The target was the peptidase M15A C-terminal domain-containing protein from Pseudomonadota.

Target sequence: MDNIQLSKNFKLSELVKSSTADRHGIDNWPTDPDVIENLKDIAEHILQPVRDYYGVAFAPNSGYRCLELNRLLKSKDNSKHRFGQAVDIEISGIPNKDLAEWIRDNLDYDKILLEFWYDNDPMSGWVHVQYVSPKENRGTCFTINRNGVFTGFRSS

Starting minibinder sequence: QSEREREQERLERELALLEEEFEKERENFFNYEAENGKINQASYKTMHAYHDKIVLLKKQIKEVKRQ

Predicted structure:
């Protein structure tokens, strides 16, 4: 299995690693060329610009999910993770609300979800980002935390 | 292996299991919302309970690493 360079600082292995898959003996390595192209797209359009701007090395917490892994997690077969169109990220030292806002203000994206971020802990939570294509990207933003699900980015 | 290292390994295994359960409940929550156009309050509360446990466990691991 080739560890393809998806962008300047991101390799395929970083977008497909999963401790859940490993614990269950699931091979989470993609073989579909369309998935690999989607992973290249999200690396080039989301991950690499973020890496370039902040100058801090990171890897996604979660990225591609094969069908078996996705079903183990009780997710729908058409989840964006199934097709390499979603990543969950956080960067050490960067508040996740700031990260979400920078992506919203500077990049093209399908959906951003600020998850479990609280203003009394700027390092809390993570950022979920979806990328499809310039024609199909919706550019929507949501927050989910202890207080509910909201349009836009908010603390509580 | 020192006692601190054994404790850290035990806590990290517990964390991995909690994170898996949280992932499952997070996906269940989003699937229900996508299908029904409304939040399942029981799923939402369960997801938050797992998240709270994860936060506390991460604090424990950080504390063990400082010793």
């Amino acid at each position: 299995m080739d560890n393809i360079q998806l962008s300047k600082n991101f390799k395929l292995s970083e977008l497909v690693k999963s401790s859940t898959a490993d614990r269950h003996g699931i091979d989470n390595w993609p073989t579909d060329p369309d998935v690999i192209e989607n992973l290249k797209d999200i690396a080039e359009h989301i991950l690499q610009p973020v890496r370039d701007y902040y100058g801090v090395a990171f890897a996604p917490n979660s990225g591609y999910r094969c069908l078996e892994l996705n079903r183990l997690l009780k997710s729908k077969d058409n989840s964006k993770h199934r097709f390499g169109q979603a990543v969950d990220i956080e960067i050490s030292g960067i508040p996740n609300k700031d990260l979400a806002e920078w992506i919203r203000d500077n990049l093209d994206y399908d959906k951003i979800l600020l998850e479990f971020w609280y203003d009394n802990d700027p390092m809390s939570g993570w950022v979920h980002v979806q990328y499809v294509s310039p024609k199909e990207n919706r550019g929507t933003c949501f927050t989910i935390n202890r207080n509910g699900v909201f349009t836009g980015f908010r603390s509580s | 292996q020192s006692e601190r290292e054994r404790e850290q390994e035990r806590l990290e295994r517990e964390l991995a299991l909690l994170e898996e359960e949280f992932e499952k409940e997070r996906e269940n929550f989003f699937n229900y919302e996508a299908e029904n156009g409304k939040i399942n309050q029981a799923s939402y509360k369960t997801m938050h309970a797992y998240h709270d446990k994860i936060v506390l466990l991460k604090k424990q691991i950080k504390e063990v690493k400082r010793q």

All structures and binding outcomes described here were predicted by computation, and none was measured.

The first variant was E20G, in the binder's first helix. E20 had formed a salt bridge with target R23, hydrogen-bonded to target H24, and rested against target T20 and H24. Predicted affinity fell, and the starting design remained the parent sequence. The model could not place the variant reliably. Glycine has no side chain to supply those interactions, and it may also have loosened the helix.

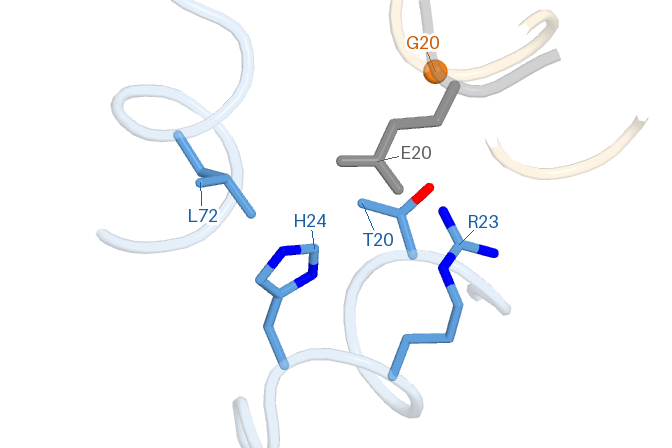
E20G near target T20, R23 and H24, with the old side chain in gray, the new one in orange and target residues in blue. In every panel, a dashed line is a polar contact in that particular model; the text goes by what most predictions agree on, which may be fewer bonds.

E23R reversed a charge one turn further along, where E23 had hydrogen-bonded to target T20 and lain against L73. This variant was less likely to bind, by the model, and was dropped. Its pose was uncertain, but an arginine here could have been repelled by the target's nearby R65.

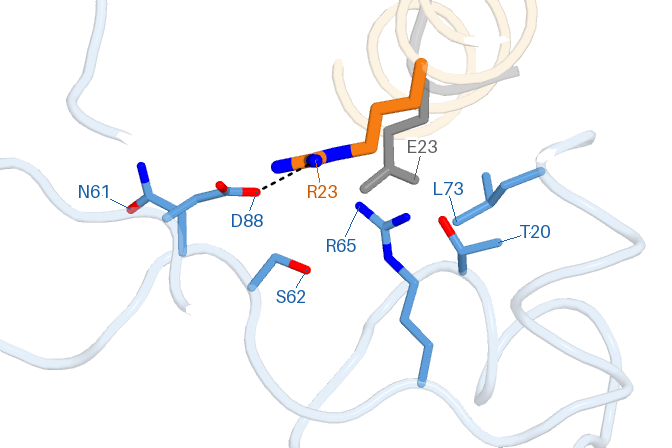
E23R with target T20, R65, L73 and D88.

Y44Q changed the binder's second helix. Y44 had rested on target R146 and G148 and hydrogen-bonded to the target backbone from N145 through G148. Predicted binding was reduced, so tyrosine stayed. No dependable complex emerged. Glutamine can form hydrogen bonds, but it probably could not replace the broad ring lying against this turn.

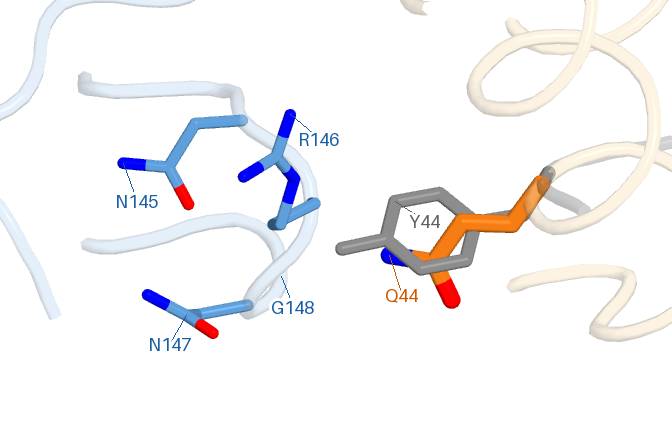
Y44Q with target N145, R146, N147 and G148.

H48T replaced a histidine in the same helix that had touched target F116, N145 and R146 and hydrogen-bonded to the N145 backbone. Predicted affinity rose sharply, and this variant became the parent sequence. T48 still met F116 and R146 but gave up N145, while binder Y44 gained packing against target I144 and N145. Binder E23 lost its hydrogen bond to target T20. The smaller side chain may have let Y44 settle more closely against the target.

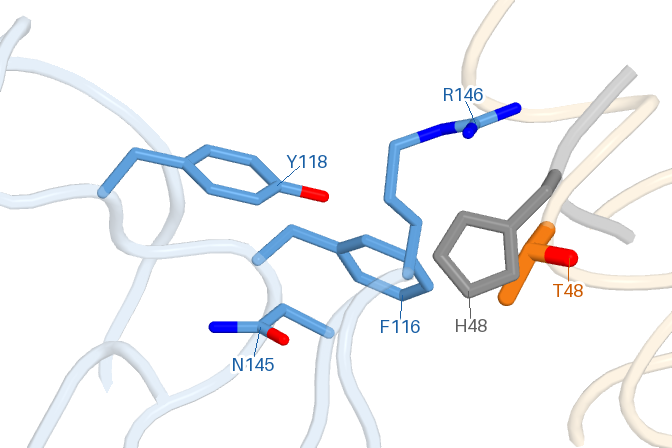
H48T with target F116, N145 and R146.

The next variant was E27Q+F30Y+N31S+H51N. In the first helix, E27 had formed a salt bridge with target R65 and a hydrogen bond with S75, and F30 had packed against target L113. N31 had touched target S75 and K76 and hydrogen-bonded to the backbone of K74 and K76. In the second helix, H51 had lain against target F116 and W126. Together the changes were expected to help, and all four were carried forward.

Q27 kept the S75 bond without the salt bridge, and Y30 kept L113 while adding packing and a hydrogen bond to target E115. S31 touched only K76, N51 touched only F116, and binder Y44 lost its packing on target G148. The new tyrosine hydroxyl was a plausible source of the gain, but no change was tested alone, so none could be credited.

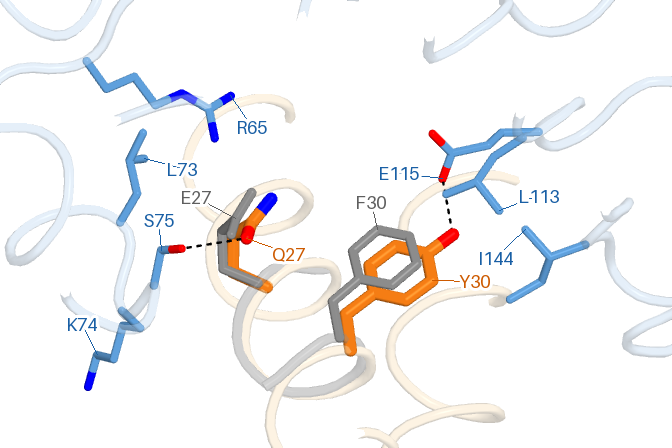
E27Q and F30Y with target R65, S75, L113 and E115.

N51W put a large aromatic ring where asparagine had touched target F116. By the model, the variant was much less likely to bind, and N51 was retained. W51 reached target G125 and W126 as well as F116, and binder R26 and Y30 picked up packing on target W126 and I144, respectively. However, binder R26 lost its hydrogen bond to target H128, E23 left target R65, and I39 left target V149. The bulky ring seemed to have shifted the binder at the expense of contacts elsewhere.

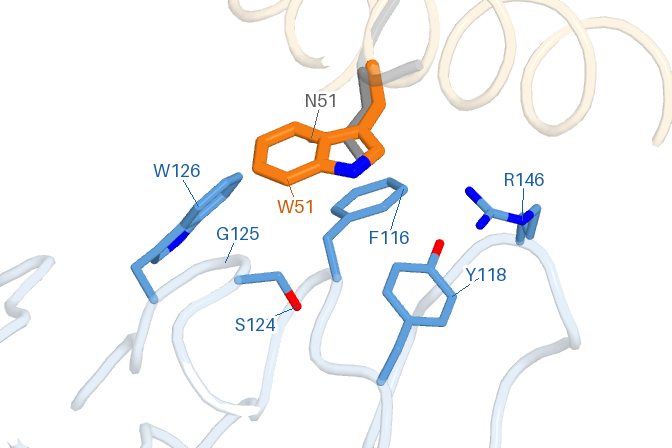
N51W with target F116, G125 and W126.

F22L+E35D+I39R+N51F changed both helices and the loop between them. F22 had packed against target F116 and W126, E35 had paired with target K76, I39 had touched target V149, and N51 had touched F116. Predicted binding was greatly reduced, and none of the changes was kept. The model found no convincing arrangement. A smaller side chain at 22, a shorter acid at 35, a charge facing valine or extra bulk at 51 could each have contributed.

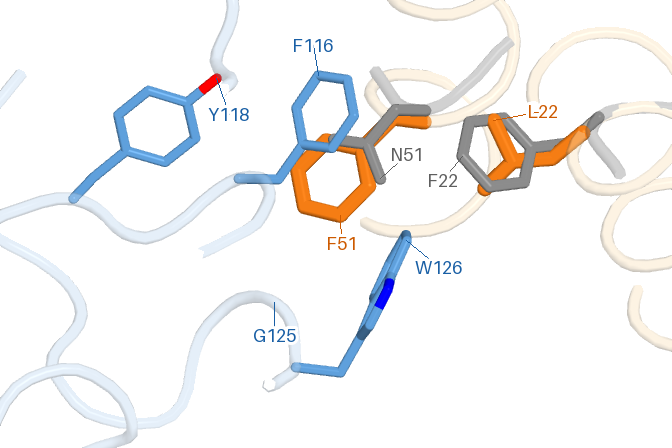
N51F and F22L with target F116, Y118, G125 and W126.

E20T revisited the glutamate that had paired with target R23 and contacted T20 and H24. The change was expected to hurt and was set aside. The threonine only grazed target T20, R23 and L73. Being short and uncharged, it presumably could not stand in for either the salt bridge or the hydrogen bond.

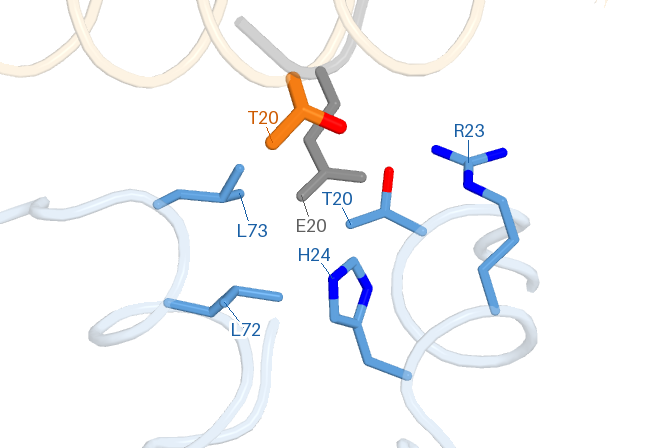
E20T with target T20, R23, H24 and L73.

F29E placed an acid in the first helix, where phenylalanine had packed against target I144. Predicted affinity fell steeply, so F29 stayed. E29 made no lasting contact with the target. Binder R26, Y30 and Y44 gained some packing, but R26 lost its bond to target H128, Y44 lost its bond to the target N145 backbone, and I39 left target V149. A charged group was probably a poor match for this hydrophobic patch.

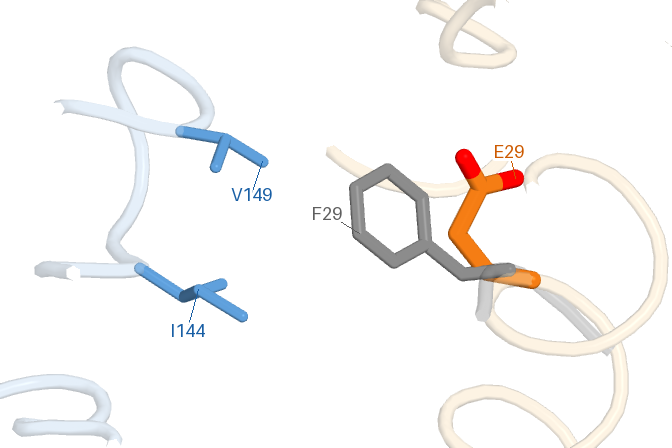
F29E with target I144 and V149.

D52Y replaced a second-helix aspartate that had formed a salt bridge with target R146. The model rated this variant far less likely to bind, and it was discarded. Y52 found no consistent partner on the target. Binder R26 and Q27 gained packing on target W126 and L73, respectively, while E23 lost its packing on target R65. Removing the charge that complemented R146 was the simplest explanation.

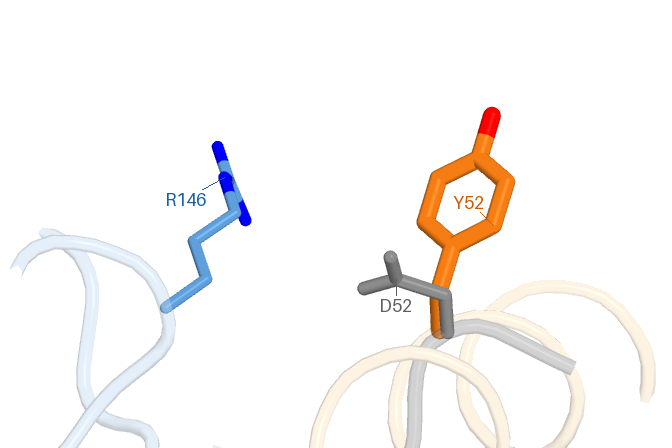
D52Y with target R146.

N28I changed a first-helix asparagine that had only brushed target K74. Predicted binding was improved, and I28 joined the parent sequence. The isoleucine packed against K74, with no contacts gained or lost elsewhere. Lysine carries a nonpolar stretch below its charged tip, which probably gave the hydrophobic side chain a surface to rest on.

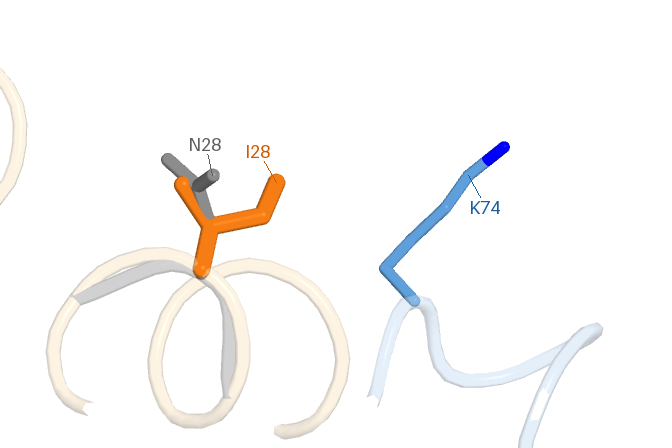
N28I with target K74.

Q8L lay early in the first helix, where glutamine had made no sustained contact with the target. Predicted affinity barely moved, and the parent sequence was kept. Leucine did not engage the target either, which suggested that the position was too far from the interface to matter.

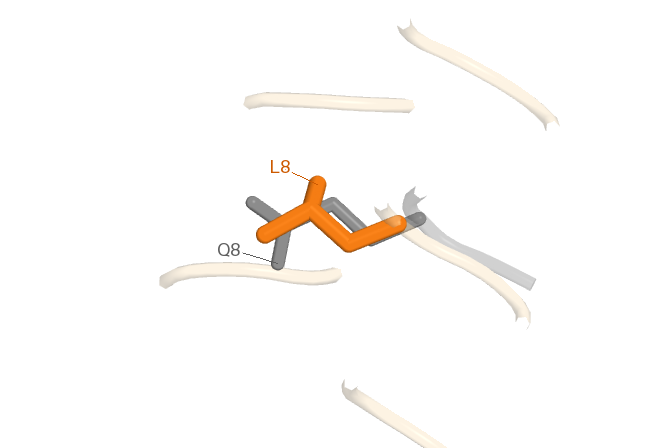
Q8L, with no target residue close enough to be drawn.

L56A shortened a second-helix leucine that had had no regular partner on the target. The variant was about as likely to bind as the parent sequence, by the model, and was not adopted. Alanine also stayed clear of the target, and as a good helix former it presumably preserved the local structure.

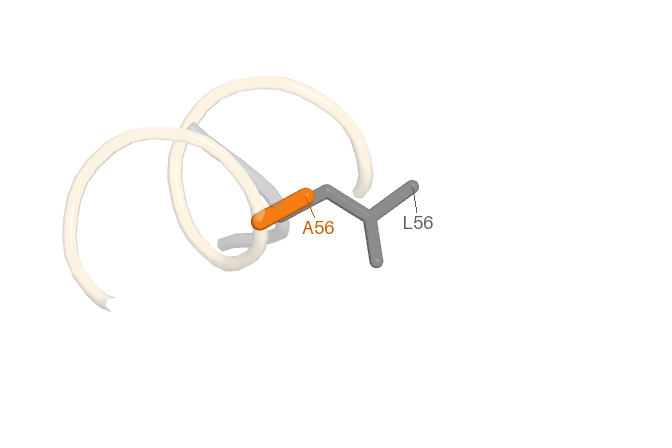
L56A, with no target residue close enough to be drawn.

E20H put an imidazole ring in place of the glutamate that had engaged target T20, R23 and H24. Predicted affinity declined, and glutamate was retained. The histidine lay against target L72 instead, and binder E23 lost its packing on target R65. Although larger than threonine, histidine also lacked a negative charge for R23, and the new contact apparently did not compensate.

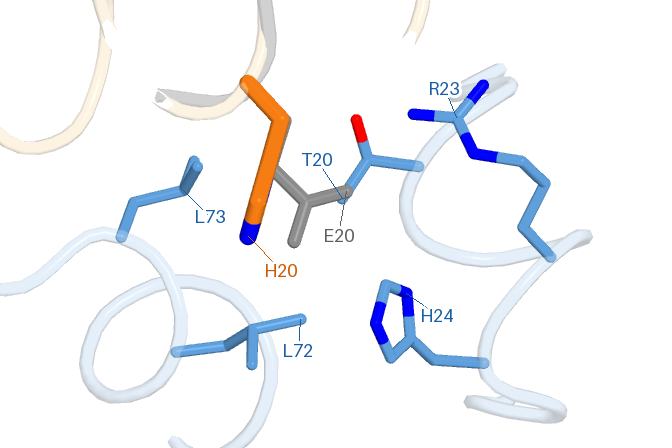
E20H with target T20, R23, H24 and L72.

E20P introduced proline at the same site, again removing the salt bridge to target R23 and the contacts with T20 and H24. This was expected to hurt considerably and was not kept. Proline scarcely reached R23, and binder E23 again came away from target R65. Beyond losing the acid, proline cannot donate a backbone hydrogen bond and probably distorted the helix, which would explain a larger penalty than with glycine, threonine or histidine.

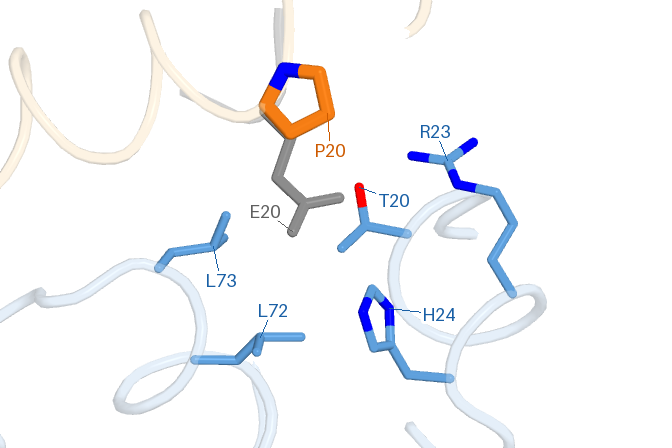
E20P with target T20, R23 and H24.

E12K reversed the charge of a first-helix glutamate that had not been in steady contact with the target. Predicted binding was essentially unchanged, and E12 was left in place. Lysine found no partner either, so the sign of the charge seemed unimportant at this distance from the interface.

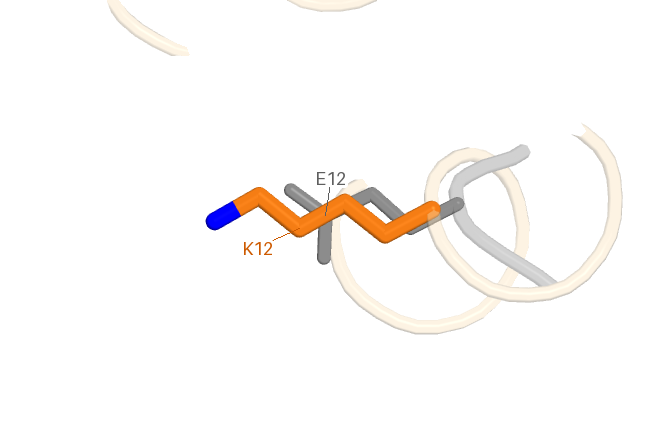
E12K, with no target residue close enough to be drawn.

Y44F removed the hydroxyl from the tyrosine that had packed against target I144, N145 and R146 and hydrogen-bonded to the backbone of N145, R146 and G148. The change was expected neither to help nor to hurt appreciably, so Y44 remained. F44 lost the hydrogen bonds but kept the packing and extended it to G148, while binder M47 lost contact with target I144. Taken with Y44Q, this suggested that the ring mattered more than the hydrogen bonds.

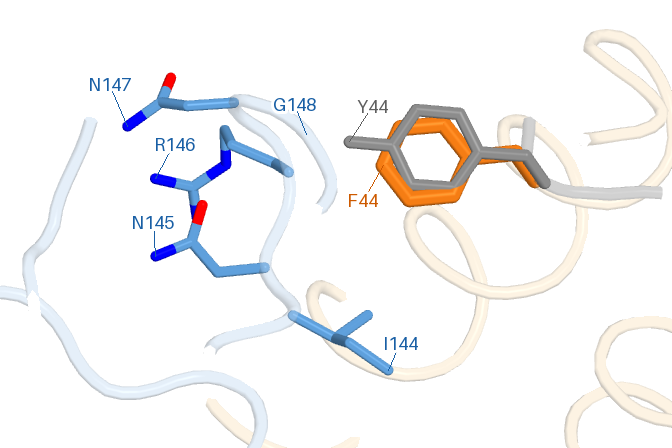
Y44F with target I144, N145, R146 and G148.

The best design overall was the parent sequence carrying E27Q+N28I+F30Y+N31S+H48T+H51N. It was far more likely to bind than the starting design, by the model, and its interface was predicted with confidence.

Final sequence: QSEREREQERLERELALLEEEFEKERQIFYSYEAENGKINQASYKTMTAYNDKIVLLKKQIKEVKRQ

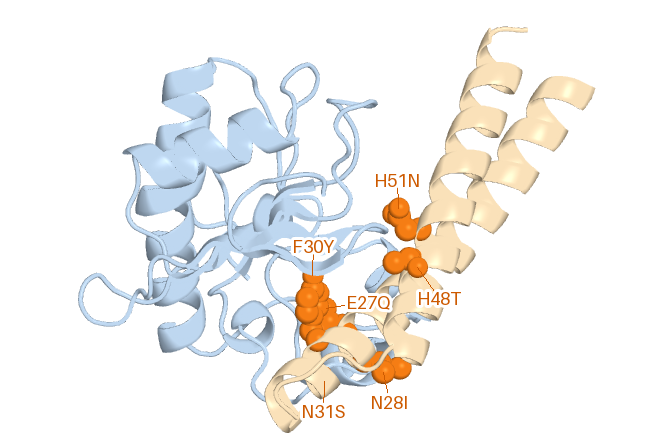
The whole final complex, with the target in pale blue, the binder in pale orange and side chains that differ from the start as orange spheres.

Against this target, the predictions favored acidic binder residues facing the arginines: E20 at target R23, D52 at target R146, and E23, which in the final design paired with target R65. They also favored hydrophobic packing, from F29 on target I144, I28 on target K74, and an aromatic ring at 44 against target I144 through R146. Beside target F116, compact side chains were preferred, with threonine over histidine at 48 and asparagine over tryptophan at 51.

Other binder contacts appeared in the best model but were never tested singly. F22 lay on target F116 and W126, I39 on V149, and M47 on F116 and I144. R26 paired with target D88 and E115, while Q27 and Y30 hydrogen-bonded to target S75 and E115, respectively.

The predictions argued against giving up the acids at binder positions 20, 23 and 52, and especially against proline at 20. They also disfavored an acid at 29, losing the ring at 44, and a bulky aromatic at 51. Positions 8, 12 and 56 lay outside the interface, and the changes tried there made little difference to predicted binding.